Client: The target is a DUF1735 domain-containing protein from Marivirga sp. BKB1-2, and the binder is a 74-residue minibinder.
Target sequence: MKLKSTFKLSLIALFTLSIFACDEFDDILDIDVPQNFEKTARVLSDQAKDTTVLVIIDPSVEEIQEYKDRVKEFTLERLTLQVNDRIDASAPTSIAISLTFFGANPGAPFFEVENSLDYTSETDIEIPDAILEEIEGYVENFEPFAFHVIASSEGPVDFDAVFNIYGLLTVSPESNN
Starting binder, the first template: MDEEKLEKLKEKYSDEKIDEVEEVLEEFVKETENSDVESLEKLLRRILKNILDDEEDIKIAEELFEEILEEYNQ

Modelled complex:
Amino acid sequence: MKLKSTFKLSLIALFTLSIFACDEFDDILDIDVPQNFEKTARVLSDQAKDTTVLVIIDPSVEEIQEYKDRVKEFTLERLTLQVNDRIDASAPTSIAISLTFFGANPGAPFFEVENSLDYTSETDIEIPDAILEEIEGYVENFEPFAFHVIASSEGPVDFDAVFNIYGLLTVSPESNN
Amino acid sequence: MDEEKLEKLKEKYSDEKIDEVEEVLEEFVKETENSDVESLEKLLRRILKNILDDEEDIKIAEELFEEILEEYNQ
Repeated sequence: MKLKSTFKLSLIALFTLSIFACDEFDDILDIDVPQNFEKTARVLSDQAKDTTVLVIIDPSVEEIQEYKDRVKEFTLERLTLQVNDRIDASAPTSIAISLTFFGANPGAPFFEVENSLDYTSETDIEIPDAILEEIEGYVENFEPFAFHVIASSEGPVDFDAVFNIYGLLTVSPESNN
Repeated sequence: MDEEKLEKLKEKYSDEKIDEVEEVLEEFVKETENSDVESLEKLLRRILKNILDDEEDIKIAEELFEEILEEYNQ
């Protein structure tokens, strides 16, 4: 029997915590809970221009909130991008895309795509260490973070930029009273 | 929305930047349906620092956010 995805994820997390909550004292009993945050930015313009879309990611998802007081760290493993052309998926238009992170030191784009056709399947994005550490901090503290997607087009565009963040949430065992 | 506060920003910034600020503020107001307002205000301030030139302008935009949020919740 297959459980609904949301319900199945909750059951796996609860079962794992039960297994490790039986002993009194040890960091060795910490567990790693896989996490995935997906966000889609629709980029739509009927003319040639730079189109900016704000992407806000809030780690306070319902299932992981139950770990809030026991989180030791979040380890970011992958950030990915996939671009899905809505006008003609079989002959997609090449678009230049840049990403700017809103952190402690906002600045130049952290990643640039010269040819969106290299991203028609889910593809890894390299993240500067400083930005990676900031994202890990926001997730560990259940705080929202954001970046701009800036698309430069010479004509009409309508596409989805699908972002996925994959990582591990390290959680201490639940205490008994 | 307080037109006096918005007019102060319009005197200093291009129409393009003002449109960007307004879009950010409206997106954040909508996001309060899903996220804690206090946490969103911290993020909003980081974004506004990237768009606006000084602290006084950022405070004006934050006050506009509060006003739009109040209207949204009516």
All structures and effects discussed here come from computation, not from experiment.

Client: What's the binding verdict on E23->V? E23 is on the binder's helix 2 and has no steady contact with the target.

Consultant: Indifferent: no real change is predicted, and the template stays as it is. V23 finds no steady contact either. A side chain that doesn't reach the target probably has little direct say in binding, whether charged or greasy.

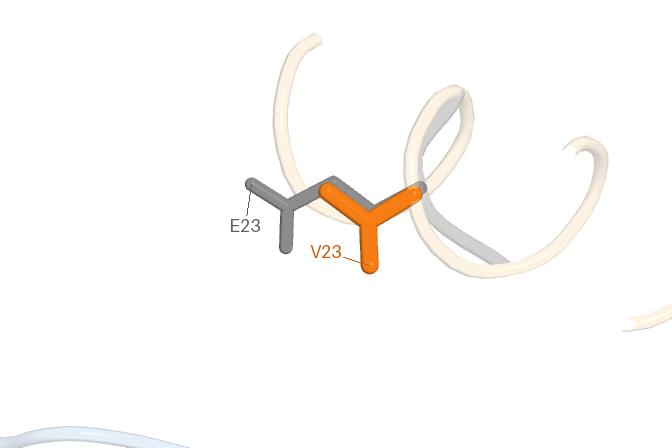
The binder's E23->V replacement, old side chain gray and new one orange, with no target residue close enough to be drawn. Each close-up shows one of several predicted models, with close polar atoms joined by dashes; the description keeps to bonds found in a majority of the models.

Client: Consider E31->V/I47->Y. On helix 2, E31 rests against the target's I56; on helix 3, I47 touches the target's L54 and F102. Does the pair raise, lower, or preserve binding to the target?

Consultant: It lowers it, by a large margin in the predictions, so the template is kept. V31 still touches I56, but Y47 keeps only F102 and loses L54. The modelled pose shifts, S35 drops its hydrogen bond to the target's D58, and N50 comes away from F102. Tyrosine is much bulkier than isoleucine, which may be the trouble, though the two replacements weren't separated.

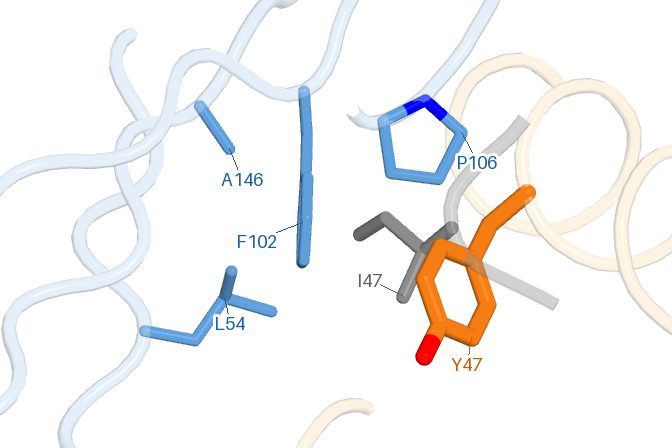
The binder's I47->Y replacement, with the target's L54, F102, P106 and A146.

Client: Does the binder bind the target better with R46->V? R46, on helix 3, lies against the target's G103 and Y138, and hydrogen-bonds to Y138 and to the backbone of P144.

Consultant: No, far worse, according to the predictions. The template keeps its arginine. The model can't place V46 with any confidence, so there are no new contacts to read. Valine's side chain is short and can't hydrogen-bond, so the likely cost is everything R46 was doing.

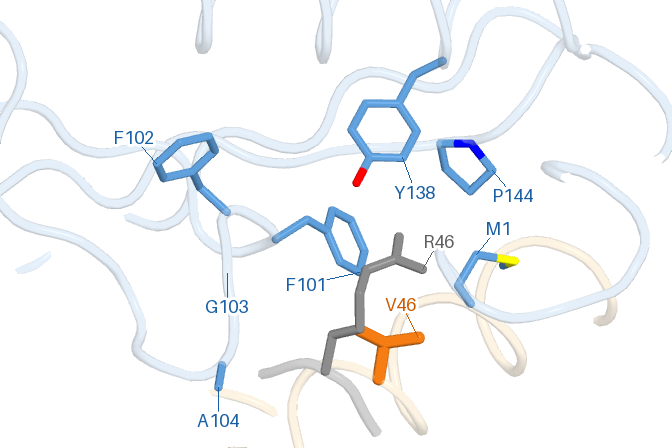
The binder's R46->V replacement, with the target's M1, F101, F102, G103, A104, Y138 and P144.

Client: Is L43->F likely to make the binder stickier toward the target? L43 is on helix 3, against the target's P144, F145 and A146.

Consultant: No, it is predicted to be less sticky, and the template is unchanged. F43 actually touches more: it keeps all three residues and adds I56 and F101. But the pose shifts, S39 loses P144, and N50 loses F102. The larger ring probably gains its own contacts at its neighbours' expense.

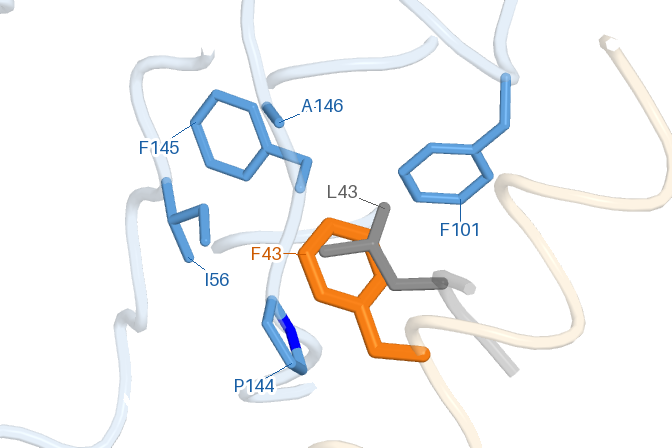
The binder's L43->F replacement, with the target's I56, F101, P144, F145 and A146.

Client: Is N50->E expected to increase the affinity of the binder for the target? N50, on helix 3, sits against the target's F102 and P106.

Consultant: No; a decrease is expected, and N50 stays in the template. E50 leaves both residues and touches the target's T100 instead. The pose shifts, with L43 and R46 now reaching F101 and I47 trading F102 for T100. The loss of the F102 and P106 contacts is the likeliest reason.

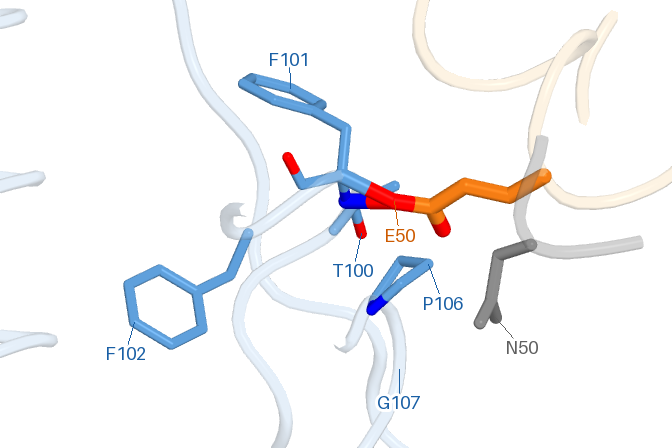
The binder's N50->E replacement, with the target's T100, F101, F102, P106 and G107.

Client: What is the net effect on binding when the template is altered to give the E20->K/L43->I variant? E20, on helix 2, only grazes the target's H148; L43 has the contacts we've covered, with P144, F145 and A146.

Consultant: A net loss in predicted binding, so neither replacement is carried forward. K20 still only grazes H148, and I43 keeps all three of its contacts. Elsewhere, I47 gains A146 and N50 gains a hydrogen bond to the backbone of G103, while S35 loses its bond to D58 and S39 loses P144. Those losses may outweigh the gains, but the pair can't be split.

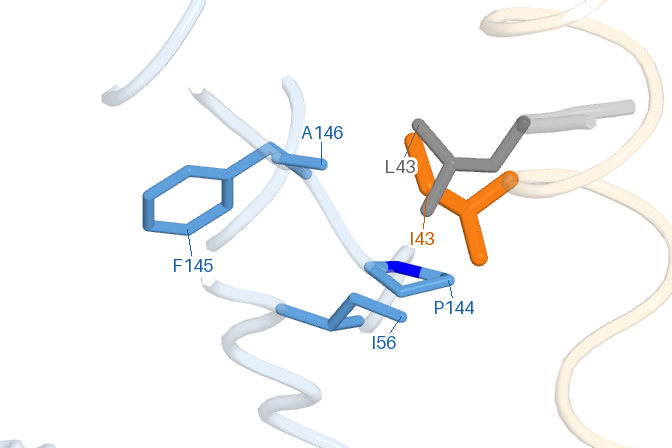
The binder's L43->I replacement, with the target's I56, P144, F145 and A146.

Client: What's the binding verdict on L40->I/L43->M? Both leucines are on helix 3: L40 rests on the target's P144, and L43 on P144, F145 and A146.

Consultant: Unfavorable: weaker binding is predicted, and the template keeps both leucines. I40 leaves P144 and just brushes I56, while M43 keeps its contacts and adds F102. In the shifted pose, E27 bonds to H148, F28 reaches F102, and S39 replaces S35 as the partner of D58. Against that, I47 loses L54 and N50 loses F102. Even small changes of greasy shape seem to disturb this packing, though which one matters more is unknown.

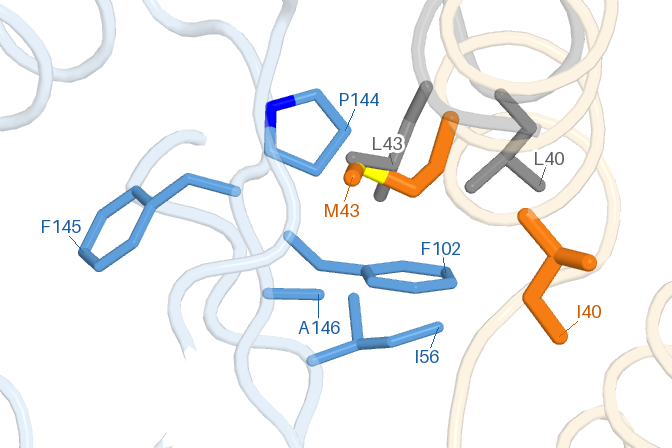
The binder's L40->I and L43->M replacements, with the target's I56, F102, P144, F145 and A146.

Client: Consider E31->F, on helix 2, where E31 rests against the target's I56. Does it raise, lower, or preserve binding to the target?

Consultant: It preserves it, in the predictions, and the template stays put. F31 still touches I56, and E20 now settles against H148. An aromatic ring suits a greasy isoleucine, but here that seems to bring no clear advantage.

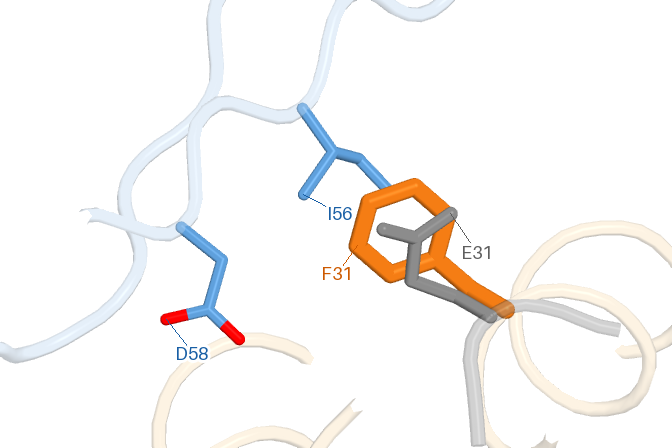
The binder's E31->F replacement, with the target's I56 and D58.

Client: Does the binder bind the target better with E31->A/R46->T? E31 touches the target's I56; R46 touches G103 and Y138, with hydrogen bonds to Y138 and the backbone of P144.

Consultant: No, worse, by prediction, and the template is retained. A31 barely reaches I56. T46 touches only F101, and both of the arginine's hydrogen bonds are gone. L43 also loses A146, N50 loses F102, and I47 swaps F102 for T100. Threonine is polar but much shorter than arginine, which probably accounts for part of the loss; A31 may contribute too.

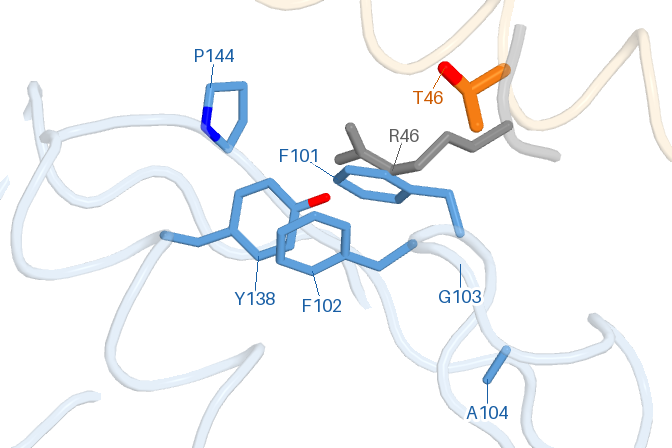
The binder's R46->T replacement, with the target's F101, F102, G103, A104, Y138 and P144.

Client: Is E16->L/E31->Q likely to make the binder stickier toward the target? Both are on helix 2. E16 has no steady contact with the target, and E31 touches I56.

Consultant: No, it is predicted to be far less sticky, so the template stands. The model gives no trustworthy placement for either new side chain. With no contacts to compare, the cause is open, and neither replacement can be blamed alone.

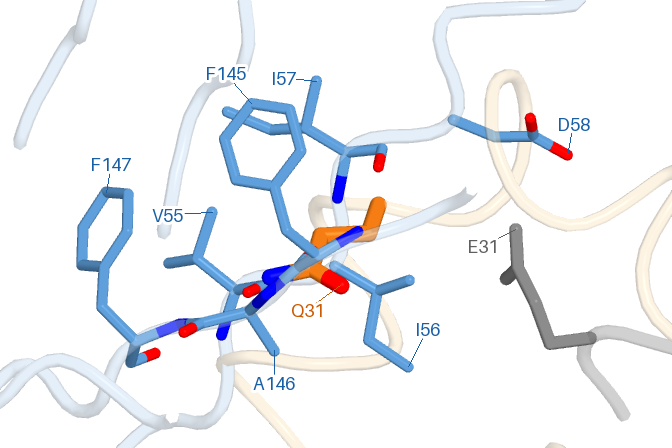
The binder's E31->Q replacement, laid onto the earlier design's pose, with the target's V55, I56, I57, D58, F145, A146 and F147.

Client: Is E20->K/N50->D expected to increase the affinity of the binder for the target? E20 grazes the target's H148, and N50 sits against F102 and P106.

Consultant: No; no change is expected, and the template remains. K20 has no steady contact, while D50 keeps both F102 and P106. Aspartate is close to asparagine in size, which may be why it holds the same spot where the longer glutamate didn't.

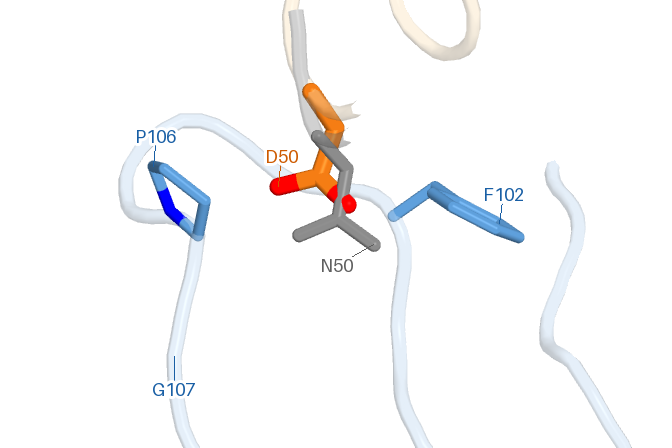
The binder's N50->D replacement, with the target's F102, P106 and G107.

Client: What is the net effect on binding when the template is altered to give the N50->H variant? The starting point is again N50 against the target's F102 and P106.

Consultant: A net gain in predicted binding, so H50 enters the template. H50 keeps F102 and P106 and adds a hydrogen bond to the backbone of G103. Histidine offers both a flat ring and a polar side chain, which plausibly suits a spot with greasy residues beside an exposed backbone.

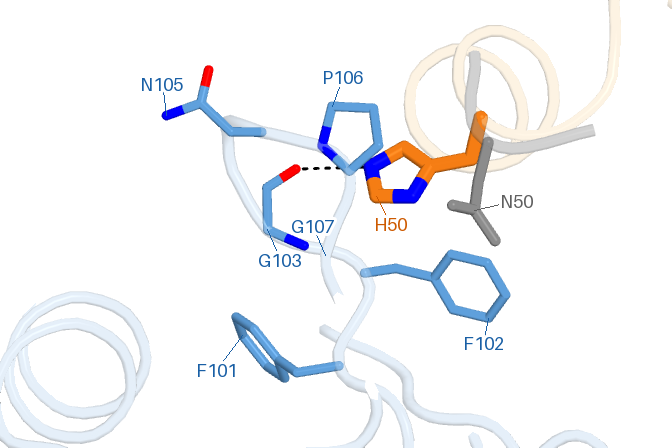
The binder's N50->H replacement, with the target's F101, F102, G103, N105, P106 and G107.

Client: What's the binding verdict on E31->Q/N34->K? In the H50 template, E31 touches the target's I56 and forms a salt bridge with its K39. N34, at the end of helix 2, only grazes V61.

Consultant: Favorable: stronger binding is predicted, and both replacements join the template. Q31 keeps I56 but gives up the salt bridge, K34 still only grazes V61, and V24 now touches L54. The contacts don't explain the gain well, and the credit can't be divided between the two.

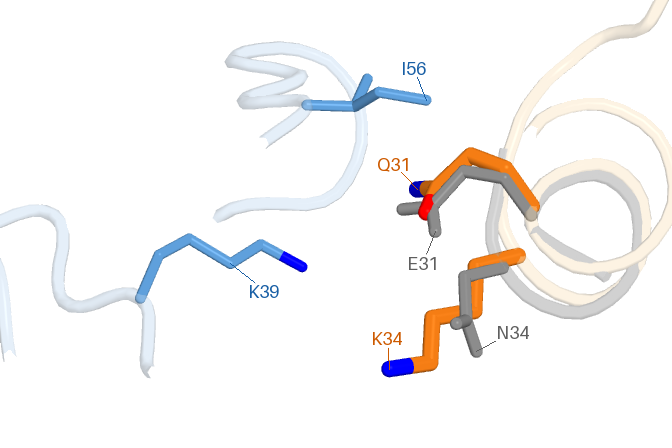
The binder's E31->Q and N34->K replacements, with the target's K39 and I56.

Client: Consider D19->E/F28->L, both on helix 2. D19 has no steady contact with the target, while F28 rests against L54 and I56. Does the pair raise, lower, or preserve binding to the target?

Consultant: It raises it, in the predictions, and the template takes both. E19 still has no steady contact, and L28 keeps I56 but lets go of L54. Fewer direct contacts wouldn't suggest a gain, so the reason is unclear, and the credit stays with the pair.

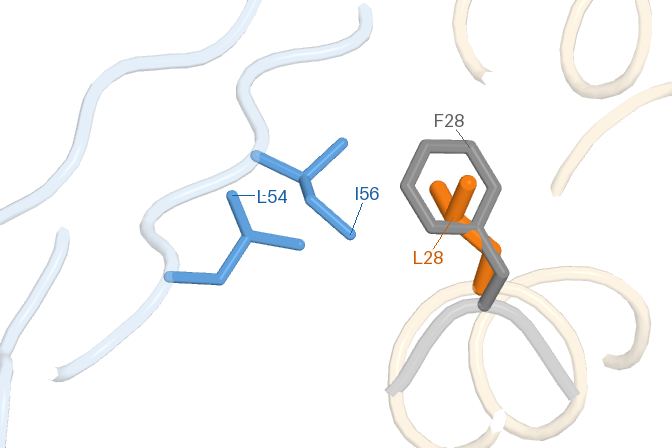
The binder's F28->L replacement, with the target's L54 and I56.

Client: Does the binder bind the target better with E20->S/V24->S? Both are on helix 2. In the current template, E20 touches the target's H148 and hydrogen-bonds to it, while V24 grazes L54 and H148.

Consultant: No, about the same, as predicted, and the template keeps E20 and V24. S20 only grazes H148 and the hydrogen bond is gone; S24 grazes the same two residues as before. R46 loses F102 and G103, but E23 picks up V53 and L54, which may balance the account.

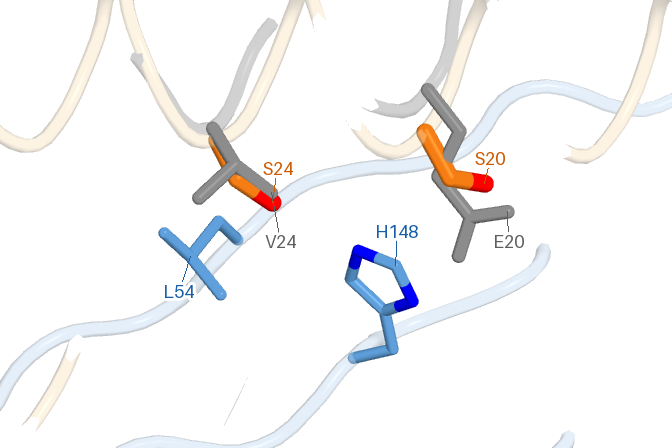
The binder's E20->S and V24->S replacements, with the target's L54 and H148.

Client: Which design comes out best overall?

Consultant: The template as it now stands, carrying D19->E, F28->L, E31->Q, N34->K and N50->H. It is predicted to bind far better than the starting design, through a confidently modelled interface.
Final binder: MDEEKLEKLKEKYSDEKIEEVEEVLEELVKQTEKSDVESLEKLLRRILKHILDDEEDIKIAEELFEEILEEYNQ

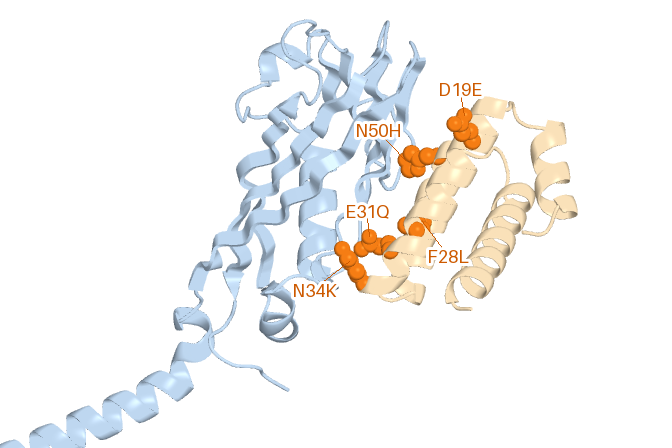
The whole final complex, target pale blue and binder pale orange, with the side chains that differ from the start as orange spheres.

Client: So what does this target want from a binder?

Consultant: The predictions favor a helix 3 that carries most of the interface. Position 46 wants a long side chain that can hydrogen-bond, as arginine does to Y138 and nearby backbone; valine fails badly there, and threonine falls short in a pair. Position 43 wants leucine against P144, F145 and A146. Phenylalanine is worse on its own, and isoleucine and methionine are worse in pairs.

Position 50 favors a side chain that stays on F102 and P106, ideally histidine, which also bonds to the backbone of G103. Asparagine and aspartate are serviceable, but glutamate is best avoided. At 47, isoleucine suits L54 and F102, and tyrosine looks risky, though it was only tried in a pair. Leucine at 40 rests on P144, with similar doubt about replacing it.

Helix 2 is more forgiving. Position 31 needs no charge: phenylalanine is neutral, and glutamine appears in one much weaker pair and one stronger one. Leucine at 28 is favored only as part of a pair. The hydrogen bond from E20 to H148 seems dispensable. S35's bond to D58 is worth protecting, since it disappears in several weaker variants, but S35 itself was never replaced, so that remains a suspicion.